# Reading an antibody interface on RelE

## The target and its site

The target is the addiction module toxin RelE from Gammaproteobacteria, and the sequence shown may be one domain of it. RelE toxins are known for cutting messenger RNA on the ribosome. The binder is an antibody Fv made of two chains, VH and VL, and residues are numbered sequentially along each chain.

Target sequence: MQALVPIGTFEAKARKLLGADGFDNMLDHLARAPKSGRIIKGTGGLRKVRIARPGQGKSGGTRVIYYYHNEDKPILLLLIYAKADRENLTDAQRAQLKKHVDAIIDEFG

Starting design: VH: EVKLDETGGGLVQPGRPMKLSCVASGFDWEATFFNWVRQSPEKGLEWVAQIFKILDEVETYYSDSVKGRFTISRDDSKSSVYLQMNNLRVEDMGIYYCTGKYPKYEYWGQGTSVTVSS VL: DVVMTQTPLSLPVSLGDQASISCRSSQSVVGFFGTTALRWYLQKPGQSPKVLIYKASNRASGVPDRFSGSGSGTDFTLKISRVEAEDLGVYFCSQGLNGRTTFGGGTKLEIK

A model of the two together, with the target as the first chain:
């Protein structure tokens, strides 16, 4: 099974937003369907997937940004946020995110 | 030119706080991993804390020996990294270095000395 | 935590000699993406450490080619092909797997 590696405070934020059961369900979903998230242009292969929160409407959903390289490497779990807390990433933010993730892969790697 | 300049060390009594500062220049500030590493004769080199970013989210890591007592932080407008050290112990004594890591490089400051003595 | 063990603790040499310093880790320091998270440093008297080798075998910028690193898994070696006076000091290895750095105890390179 492919390992999932939370980076930084991802796990704490994810548990807060999703609850313990929701967090486990998110991990299971990504382990089974790692390519289900949409590729974010200009980030070198980062993906974004929508994860619903129990009892929340569409505006209460979350987004998970993660890195999937292939079946032989771990999935890096990078960011989770409520949809209401962030607008779509700009070109500059995508370039910045790519740079940060390249550094994380090199440092953790 | 890459430069790291630590300040704030000195003599402090056990149980008291101290704050260290590190001014960084010549780095890719946004993508650099900044660390504090300390050195003592008894324990050698010990990593203390790390700070980095994912987009606009600030992330921090701590060694078990300082977790709950020390706080690493950054001020992007001043290109500065800080280490707030609370409840200092004699075993925290040593030279504290600020380091900057980015792919293919790692730079160390000159260090600032922390003496914990009653 | 990953324990880094260096040998020898002290290495007396004559100028021009070859020197060899060993670093052993308590577990593999190869990350999930195949990167060997091992670095070598030199600390000269009164100075902070400076990186010599990163990723086990890559020389940092400005490091002379008489320095070379090798090894894999848990056993690593730093070699100096012809020791010069400027090479004297304490050598450290470190591992940085998953962002949690640990250091070896140091090897003092000194003149006989």
């Amino acid at each position: 099974m492919q390992a999932l590696v939370p980076i930084g405070t991802f796990e704490a934020k994810a548990r807060k937003l999703l609850g313990a059961d929701g967090f486990d369900n998110m991990l299971d979903h990504l382990a089974r369907a790692p390519k289900s998230g949409r590729i974010i242009k200009g980030t070198g292969g980062l993906r974004k997937v929508r994860i619903a929160r129990p009892g929340q409407g569409k505006s209460g959903g979350t987004r998970v940004i993660y890195y999937y390289h292939n079946e032989d490497k771990p999935i890096l779990l990078l960011l989770i946020y409520a949809k209401a807390d962030r607008e779509n990433l700009t070109d500059a933010q995508r370039a910045q995110l790519k740079k940060h993730v390249d550094a994380i892969i090199d440092e953790f790697g | 030119e890459v430069k790291l300049d630590e300040t704030g060390g000195g003599l402090v009594q056990p149980g008291r706080p101290m704050k260290l500062s590190c001014v960084a220049s010549g780095f890719d500030w946004e993508a650099t991993f900044f660390n504090w590493v300390r050195q003592s004769p008894e324990k050698g080199l010990e990593w203390v804390a790390q700070i980095f970013k994912i987009l606009d989210e600030v992330e921090t890591y701590y060694s078990d020996s300082v977790k709950g007592r020390f706080t690493i932080s950054r001020d992007d407008s001043k290109s500065s990294v800080y280490l707030q050290m609370n409840n200092l112990r004699v075993e925290d004594m040593g030279i504290y270095y600020c380091t900057g890591k980015y792919p293919k490089y790692e730079y160390w400051g000159q260090g600032t000395s922390v003496t914990v003595s009653s | 935590d990953v324990v880094m063990t260096q040998t020898p603790l002290s290495l007396p040499v004559s100028l021009g000699d070859q020197a060899s310093i060993s670093c052993r880790s308590s577990q593999s320091v190869v990350g999930f993406f195949g990167t060997t998270a091992l670095r070598w440093y030199l600390q000269k008297p009164g100075q902070s450490p400076k990186v010599l080798i990163y990723k086990a075998s890559n020389r940092a910028s400005g490091v002379p080619d008489r320095f070379s690193g090798s090894g894999s898994g848990t056993d690593f070696t730093l070699k100096i092909s012809r020791v010069e006076a400027e090479d004297l000091g304490v050598y450290f290895c470190s591992q940085g797997l998953n962002g949690r750095t640990t250091f070896g105890g140091g090897t003092k390179l000194e003149i006989k």

The site joins one face of the helical stretch from Gln93 to Phe108 with neighbouring strands and loops. Its greasy part includes Val5, Ile7, Leu76, Leu78, Leu79, Ile104 and Phe108. Around this lie basic residues (Lys13, Arg86, Lys99) and acidic ones (Asp106, Glu107), and the chain shown ends at Gly109.

Structures and outcomes alike come from computation on modelled interfaces; nothing here is measured at the bench. Each step is compared with the working design, the best one so far.

## CDR-H3, CDR-L1 and CDR-H1

Q: The first step pairs VH p.Pro103Leu in CDR-H3 with VL p.Phe32Trp in CDR-L1. What do two changed hydrophobic side chains do?

A: The pair outperforms the starting design in silico, and both substitutions are carried forward. VH Pro103 rests against target Ala103 and Asp106, while Leu103 keeps only Asp106. VL Phe32 touches Val5 and Pro74; Trp32 also reaches Ile7, Leu76 and Phe108, and its backbone hydrogen-bonds to Lys73. The broader hydrophobic contact may help, but the two substitutions arrive together and neither can be credited alone.

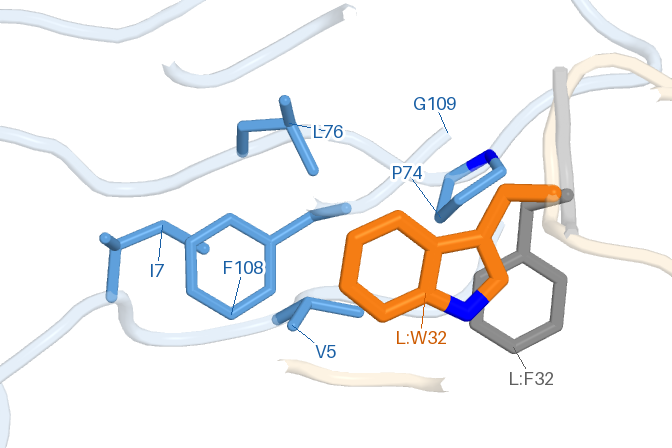
Close-up of VL p.Phe32Trp, with the old side chain in gray, the new one in orange and target residues Val5, Ile7, Pro74, Leu76, Phe108 and Gly109 in blue. Here and below, any dashes link polar atoms that lie close in one sampled model; a bond that most other predictions lack is treated as absent in the text.

Q: VH residue 30 sits in CDR-H1. What follows from VH p.Glu30Ser, which swaps an acid for a small alcohol?

A: In silico, this substitution outperforms the working design and joins it. The backbone hydrogen bond from residue 30 to target His100 is there before and after. Ser30 adds a hydrogen bond to Gln96, and VH Glu59 now also rests against Thr9. A small, uncharged polar side chain probably suits this polar stretch of the helix.

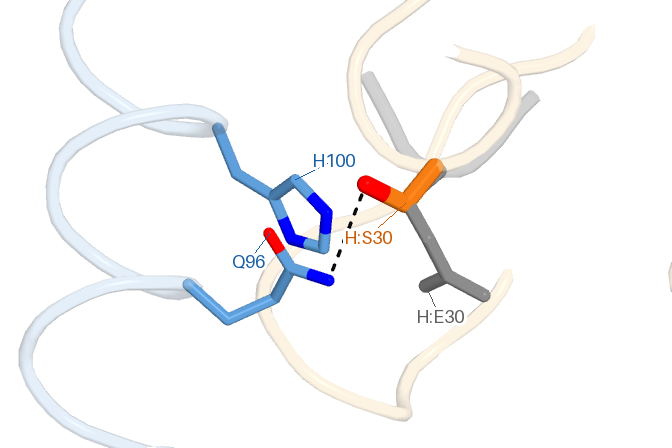
Close-up of VH p.Glu30Ser with target residues Gln96 and His100.

Q: Also in CDR-H1 is VH Phe33. How does VH p.Phe33Tyr, which adds a hydroxyl to the ring, fare?

A: It underperforms by a wide margin in silico, so Phe33 stays. Phe33 lies against target Ala103, Ile104, Glu107 and Phe108. Tyr33 keeps only Ala103 and gains a hydrogen bond to His100. Nearby, VH Gln50 loses its hydrogen bond to Glu107, and VH Phe52 loses Ile7 and Ile104. The likely reason is that the added polar group is a poor match for a largely hydrophobic contact.

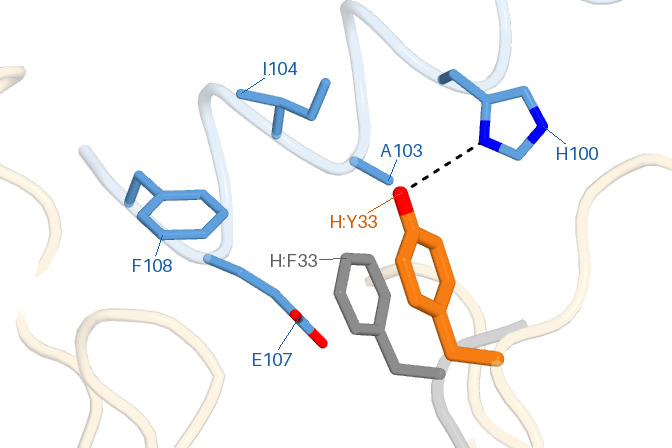
Close-up of VH p.Phe33Tyr with target residues His100, Ala103, Ile104, Glu107 and Phe108.

## CDR-H2, CDR-H3 and the heavy-chain aromatics

Q: VH Lys53 belongs to CDR-H2. What does VH p.Lys53Asn do, with its shorter, uncharged side chain?

A: Predicted performance drops far below the working design: the substitution underperforms in silico and is dropped. Lys53 makes only slight contact with target His100 and Ile104, and Asn53 only with His100. The larger losses are at its neighbours: Ser30 gives up its bond to Gln96, Phe52 its contact with Ile104, and Ile54 its contact with Ile7. The residue's own contacts do not explain so large an effect.

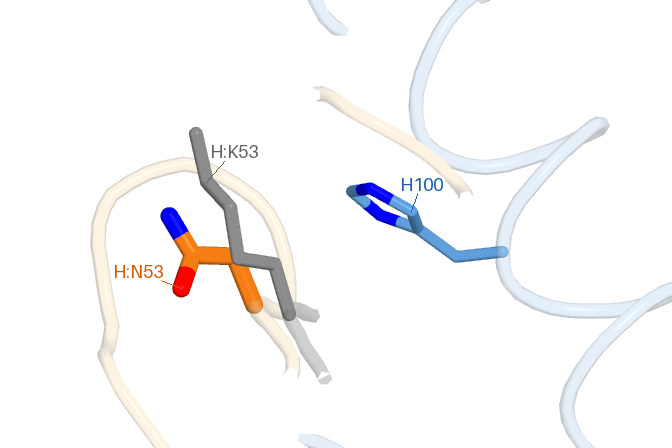
Close-up of VH p.Lys53Asn with target residue His100.

Q: VH Lys101 is in CDR-H3. Does VH p.Lys101Arg, one basic side chain for another, change the prediction?

A: Hardly; it performs on a par with the working design in silico and is not carried forward. Lys101 forms salt bridges with target Asp106 and Glu107, whereas Arg101 keeps the one with Glu107. VL Gly34 gains a backbone-to-backbone hydrogen bond with Gly109, and VL Phe33 loses contact with His69. Either positive charge seems to suit this acidic patch.

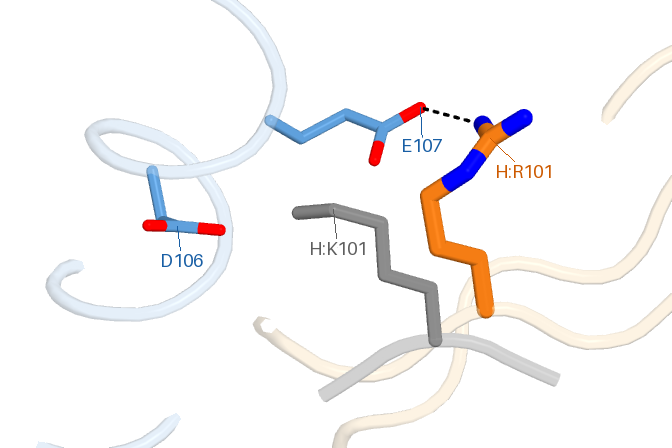
Close-up of VH p.Lys101Arg with target residues Asp106 and Glu107.

Q: Back at VH residue 33, what does a larger aromatic do in VH p.Phe33Trp?

A: This substitution underperforms in silico, again by a wide margin, and Phe33 is retained. Trp33 holds on to target Ile104 and Glu107 but loses Ala103 and Phe108. Gln50 loses its bond to Glu107, Phe52 its contact with Ile7, and Ser30 its hydrogen bond to Gln96. New backbone hydrogen bonds, from VH Lys53 to His100 and between VL Gly34 and Gly109, do not make up for this. Trp is probably too large for the space Phe fills.

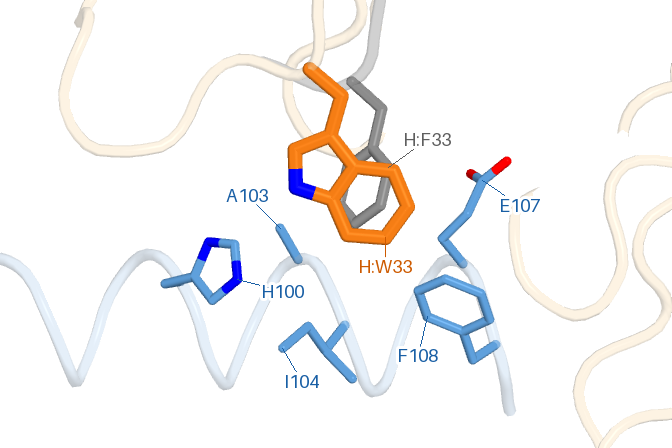
Close-up of VH p.Phe33Trp with target residues His100, Ala103, Ile104, Glu107 and Phe108.

Q: VH Phe52 lies in CDR-H2. What becomes of the interface with VH p.Phe52Leu?

A: The leucine version falls well short: it underperforms in silico by a large margin, and Phe52 stays. Phe52 rests against target Ile7, Ile104 and Phe108, while Leu52 has no steady contact with the target. Phe33 also loses Phe108, and Ile54 exchanges Ile7 for His100. The smaller, non-aromatic side chain presumably leaves this hydrophobic patch poorly covered.

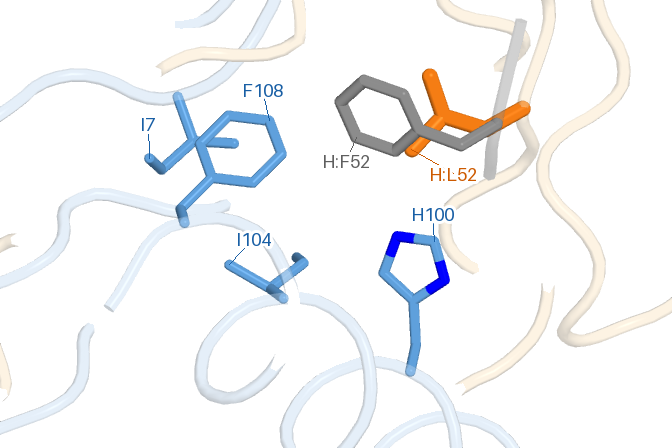
Close-up of VH p.Phe52Leu with target residues Ile7, His100, Ile104 and Phe108.

## CDR-L1, with the heavy-chain loops

Q: VL residue 32 is now Trp. What happens with the branched, non-aromatic side chain of VL p.Trp32Ile?

A: The two perform about equally in silico, so the working design keeps Trp32. Trp32 touches target Val5, Pro74, Leu76 and Phe108; Ile32 touches only Phe108, but shares a backbone-to-backbone hydrogen bond with it. VL Gly34 and Thr35 each gain a hydrogen bond to Gly109, while VH Ser30 loses its bond to Gln96. The new hydrogen bonds may offset the lost packing.

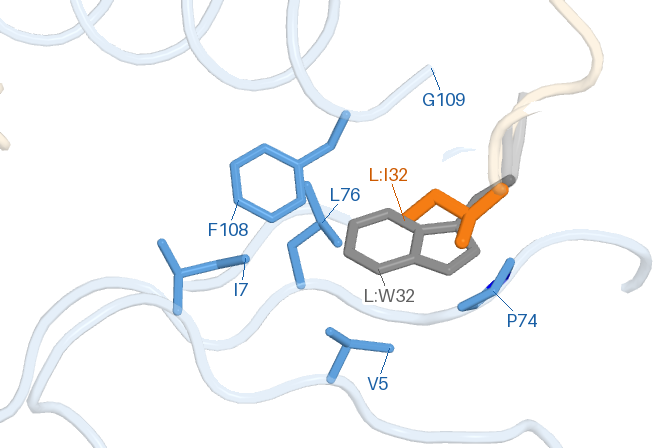
Close-up of VL p.Trp32Ile with target residues Val5, Ile7, Pro74, Leu76, Phe108 and Gly109.

Q: The next step joins VH p.Asp28Leu in CDR-H1 with VH p.Tyr102Ala in CDR-H3. What do they do together?

A: They underperform the working design by a wide margin in silico, and neither is kept. Asp28 forms a salt bridge with target Lys99 and Tyr102 rests against Ala103; Leu28 and Ala102 have no steady contact. An uncharged leucine cannot pair with Lys99, which probably matters, but the pair does not show how the loss divides.

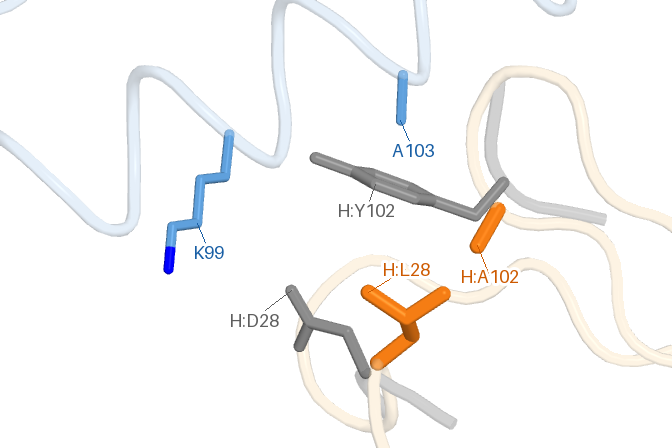
Close-up of VH p.Asp28Leu and p.Tyr102Ala with target residues Lys99 and Ala103.

Q: Now four at once: VH p.Ala31Asn in CDR-H1, VH p.Leu55Lys in CDR-H2, VL p.Phe33Ile in CDR-L1 and VL p.Gly99Val in CDR-L3. How does the set fare?

A: Far behind: the set underperforms in silico and is set aside whole. The model places this variant too uncertainly for its new contacts to be read. In the working design, Ala31 touches target Lys99, Leu55 lies against Leu79, Gln93 and Leu97, and VL Phe33 fills a pocket lined by Tyr67, His69, Lys73, Leu76, Ile105 and Gly109. Placing a charged lysine among leucines is a plausible problem, though the set does not isolate it.

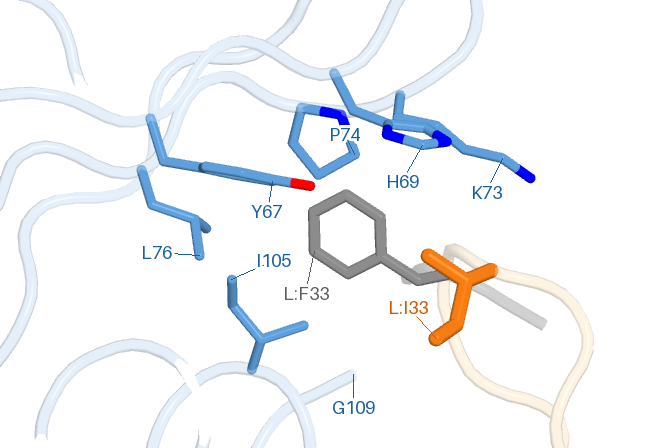
Close-up of VL p.Phe33Ile, laid onto the earlier design's pose, with target residues Tyr67, His69, Lys73, Pro74, Leu76, Ile105 and Gly109.

Q: VH p.Leu103Ser in CDR-H3 comes with VL p.Phe33Leu in CDR-L1. What do two smaller side chains do?

A: The pair underperforms in silico, plainly though not drastically, and is not adopted. Leu103 rests against target Asp106, which Ser103 only grazes. VL Leu33 keeps Lys73, Gly109 and the backbone pairing with Gly109, but loses Tyr67, His69, Leu76 and Ile105. VL Trp32 picks up Ile105 and Gly109. Less hydrophobic bulk in the pocket is a likely part of the cause, with the shares unresolved.

## Both chains together

Q: This step combines VH p.Ala31Gln in CDR-H1, VH p.Lys53Arg and p.Ile54Asn in CDR-H2, and VL p.Phe33Trp in CDR-L1. What is the net effect?

A: Together they underperform the working design in silico, and all four are dropped. Gln31 gains hydrogen bonds to target Gln96 and His100, and VL Trp33 keeps the Phe33 contacts while adding Pro74. Arg53 still makes only slight contact with His100. Asn54, however, gives up Ile7, Leu78, Leu79 and Ile104 for His100. A polar side chain probably suits that greasy patch badly, but the blame cannot be assigned.

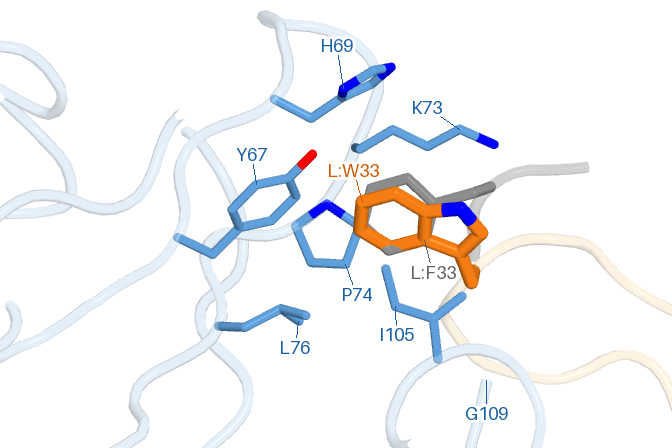
Close-up of VL p.Phe33Trp with target residues Tyr67, His69, Lys73, Pro74, Leu76, Ile105 and Gly109.

Q: What follows from VH p.Asp28Ser in CDR-H1, VH p.Phe52Leu and p.Leu55Ile in CDR-H2, and VL p.Thr35Gly in CDR-L1?

A: The combination underperforms in silico by a large margin and is rejected. Ser28 has no salt bridge to target Lys99, and Leu52 again lacks steady contact. Ile55 keeps Leu79, Leu97 and the backbone hydrogen bond to His100 but loses Gln93; VL Gly35 keeps its backbone pairing with Gly109. Since p.Phe52Leu is already far behind alone, it probably accounts for much of the loss.

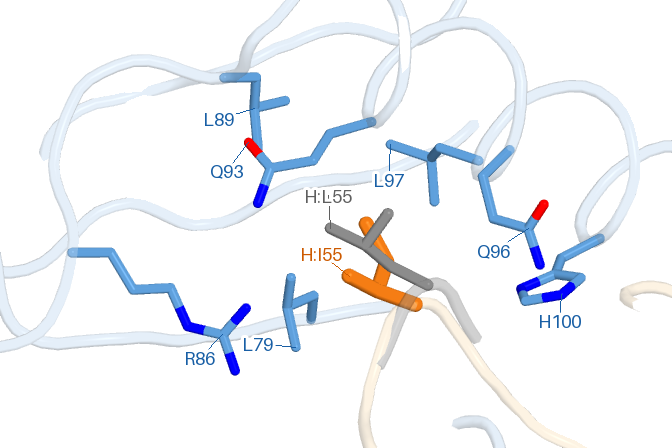
Close-up of VH p.Leu55Ile with target residues Leu79, Arg86, Leu89, Gln93, Gln96, Leu97 and His100.

Q: Another foursome: VH p.Asp28Ile in CDR-H1, VH p.Lys101Phe and p.Tyr102Met in CDR-H3, and VL p.Thr35Ser in CDR-L1. Where does it land?

A: Well below the working design, which it underperforms in silico, so nothing is carried forward. The variant's placement is too uncertain to read new contacts. The working design has salt bridges from Asp28 to target Lys99 and from Lys101 to Asp106 and Glu107. Neither Ile nor Phe can supply those charges, a likely but unisolated reason.

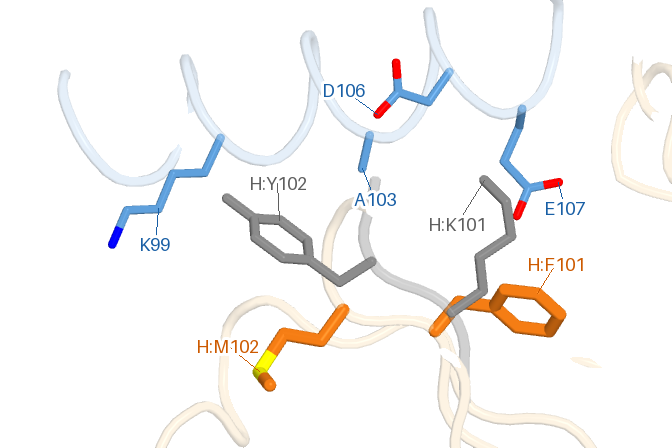
Close-up of VH p.Lys101Phe and p.Tyr102Met with target residues Lys99, Ala103, Asp106 and Glu107.

Q: What do VH p.Ala31Val in CDR-H1 and VL p.Asn98Phe in CDR-L3 do, both adding hydrophobic bulk?

A: Little overall: the pair matches the working design in silico, which stays unchanged. Val31 keeps target Lys99 and adds His100, including a backbone hydrogen bond. VL Phe98 gains a backbone-to-backbone hydrogen bond with Glu107. Against that, Ser30 loses its hydrogen bonds to Gln96 and His100, and Phe52 loses Ile104. Gains and losses may simply cancel.

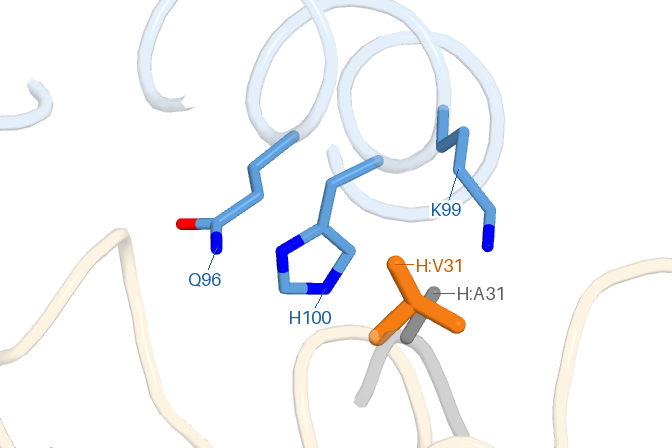
Close-up of VH p.Ala31Val with target residues Gln96, Lys99 and His100.

## CDR-L1, CDR-H1 and CDR-H2

Q: In this step VH p.Asp28Glu and p.Trp29Phe in CDR-H1 meet VL p.Gly31Lys and p.Trp32Leu in CDR-L1. What does the set achieve?

A: It outperforms the working design in silico, and all four substitutions are carried forward. Glu28 keeps the salt bridge with target Lys99 and adds packing against it. Residue 29 has no steady contact before or after. VL Lys31 hydrogen-bonds to the backbone of Asp106 and lies against Phe108 and Gly109, where Gly31 only brushes Gly109. VL Leu32 keeps Val5 and Pro74 and gains a backbone pairing with Phe108. Lysine's long side chain plausibly helps, but the credit is shared.

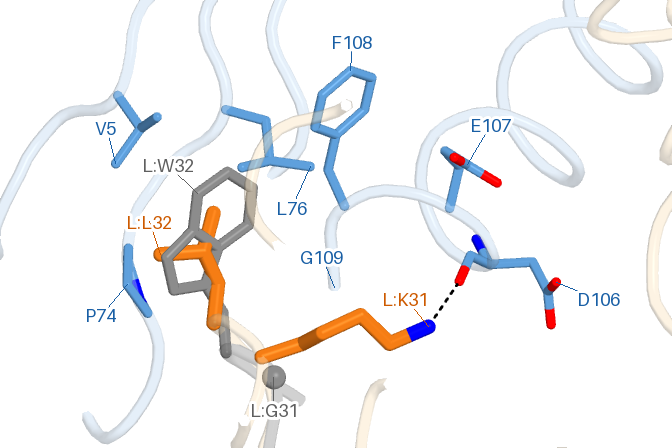
Close-up of VL p.Trp32Leu and p.Gly31Lys with target residues Val5, Pro74, Leu76, Asp106, Glu107, Phe108 and Gly109.

Q: How do VH p.Phe52Tyr, p.Ile54Met and p.Asp56Gly, all in CDR-H2, fare alongside VL p.Phe33Trp in CDR-L1?

A: The set underperforms in silico and is left out. Tyr52 keeps target Phe108 but loses Ile7 and Ile104. Met54 trades Leu79 for Ile7, and Gly56 drops the salt bridge with Arg86. VL Trp33 keeps its pocket and adds His69 and a hydrogen bond to the backbone of Pro74. Losing the charge opposite Arg86 may well hurt, though no single substitution is isolated.

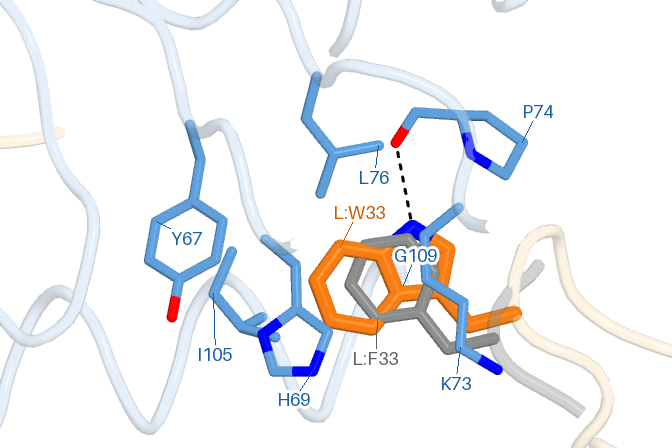
Close-up of VL p.Phe33Trp with target residues Tyr67, His69, Lys73, Pro74, Leu76, Ile105 and Gly109.

Q: VH Glu59 is in CDR-H2. What does VH p.Glu59Asn change?

A: Next to nothing: it performs level with the working design in silico, and Glu59 stays. Both side chains touch target Gly8 and hydrogen-bond to Thr9, including its backbone. Asn59 loses packing against Thr9, while VH Glu57 gains a hydrogen bond to it. Polarity seems to matter more here than charge.

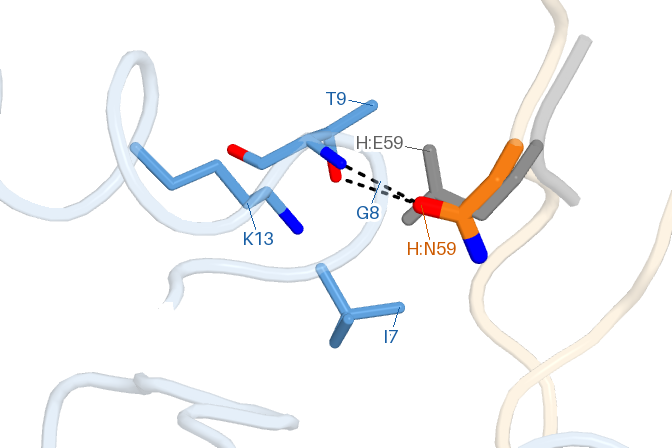
Close-up of VH p.Glu59Asn with target residues Ile7, Gly8, Thr9 and Lys13.

## What this target wants from a binder

The overall best is the design that gains VH Glu28 and Phe29 with VL Lys31 and Leu32, on top of the earlier VH Ser30 and Leu103. It is predicted to outperform the starting design by a wide margin.

Final design: VH: EVKLDETGGGLVQPGRPMKLSCVASGFEFSATFFNWVRQSPEKGLEWVAQIFKILDEVETYYSDSVKGRFTISRDDSKSSVYLQMNNLRVEDMGIYYCTGKYLKYEYWGQGTSVTVSS VL: DVVMTQTPLSLPVSLGDQASISCRSSQSVVKLFGTTALRWYLQKPGQSPKVLIYKASNRASGVPDRFSGSGSGTDFTLKISRVEAEDLGVYFCSQGLNGRTTFGGGTKLEIK

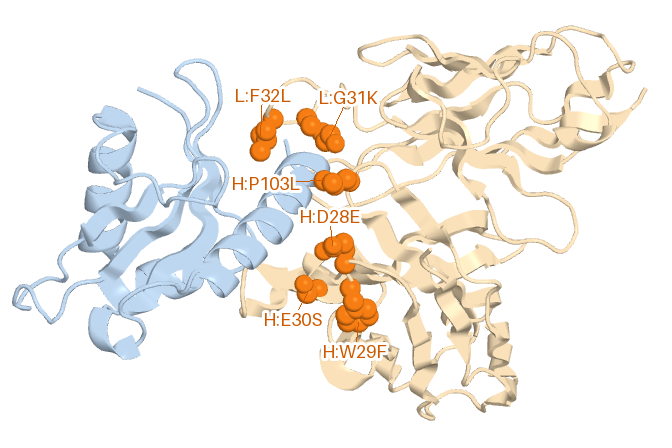
The whole final complex, with the target in pale blue, the binder in pale orange and the side chains that differ from the start as orange spheres.

The predictions favor an aromatic core on the heavy chain. VH residue 33 should be Phe, since Tyr and Trp each fall far behind alone. VH residue 52 should also be Phe: Leu fails alone, and Tyr appears only in a losing set. Beside them, VH 54 and 55 look best as Ile and Leu against the target's leucines and isoleucines, although their replacements were tested only in company.

Charge should answer charge. An acid at VH 28 faces target Lys99, a base at VH 101 faces Asp106 and Glu107, and Asp at VH 56 faces Arg86. Uncharged replacements at these positions appear only in losing combinations, so the advice is sensible rather than proven. Lys at VH 53 is worth keeping, though its contacts do not say why.

On the light chain, Phe at VL 33 fills the pocket around target Tyr67, Leu76 and Ile105; Ile, Leu and Trp there occur only in losing sets. VL 32 is more forgiving of different hydrophobic side chains, and Lys at VL 31 is a promising addition near the end of the target chain. Small or exchangeable polar side chains serve at VH 30 and VH 59.

What to avoid, then, is resizing or adding polarity to the heavy-chain aromatic core, and removing charges that face an opposite charge.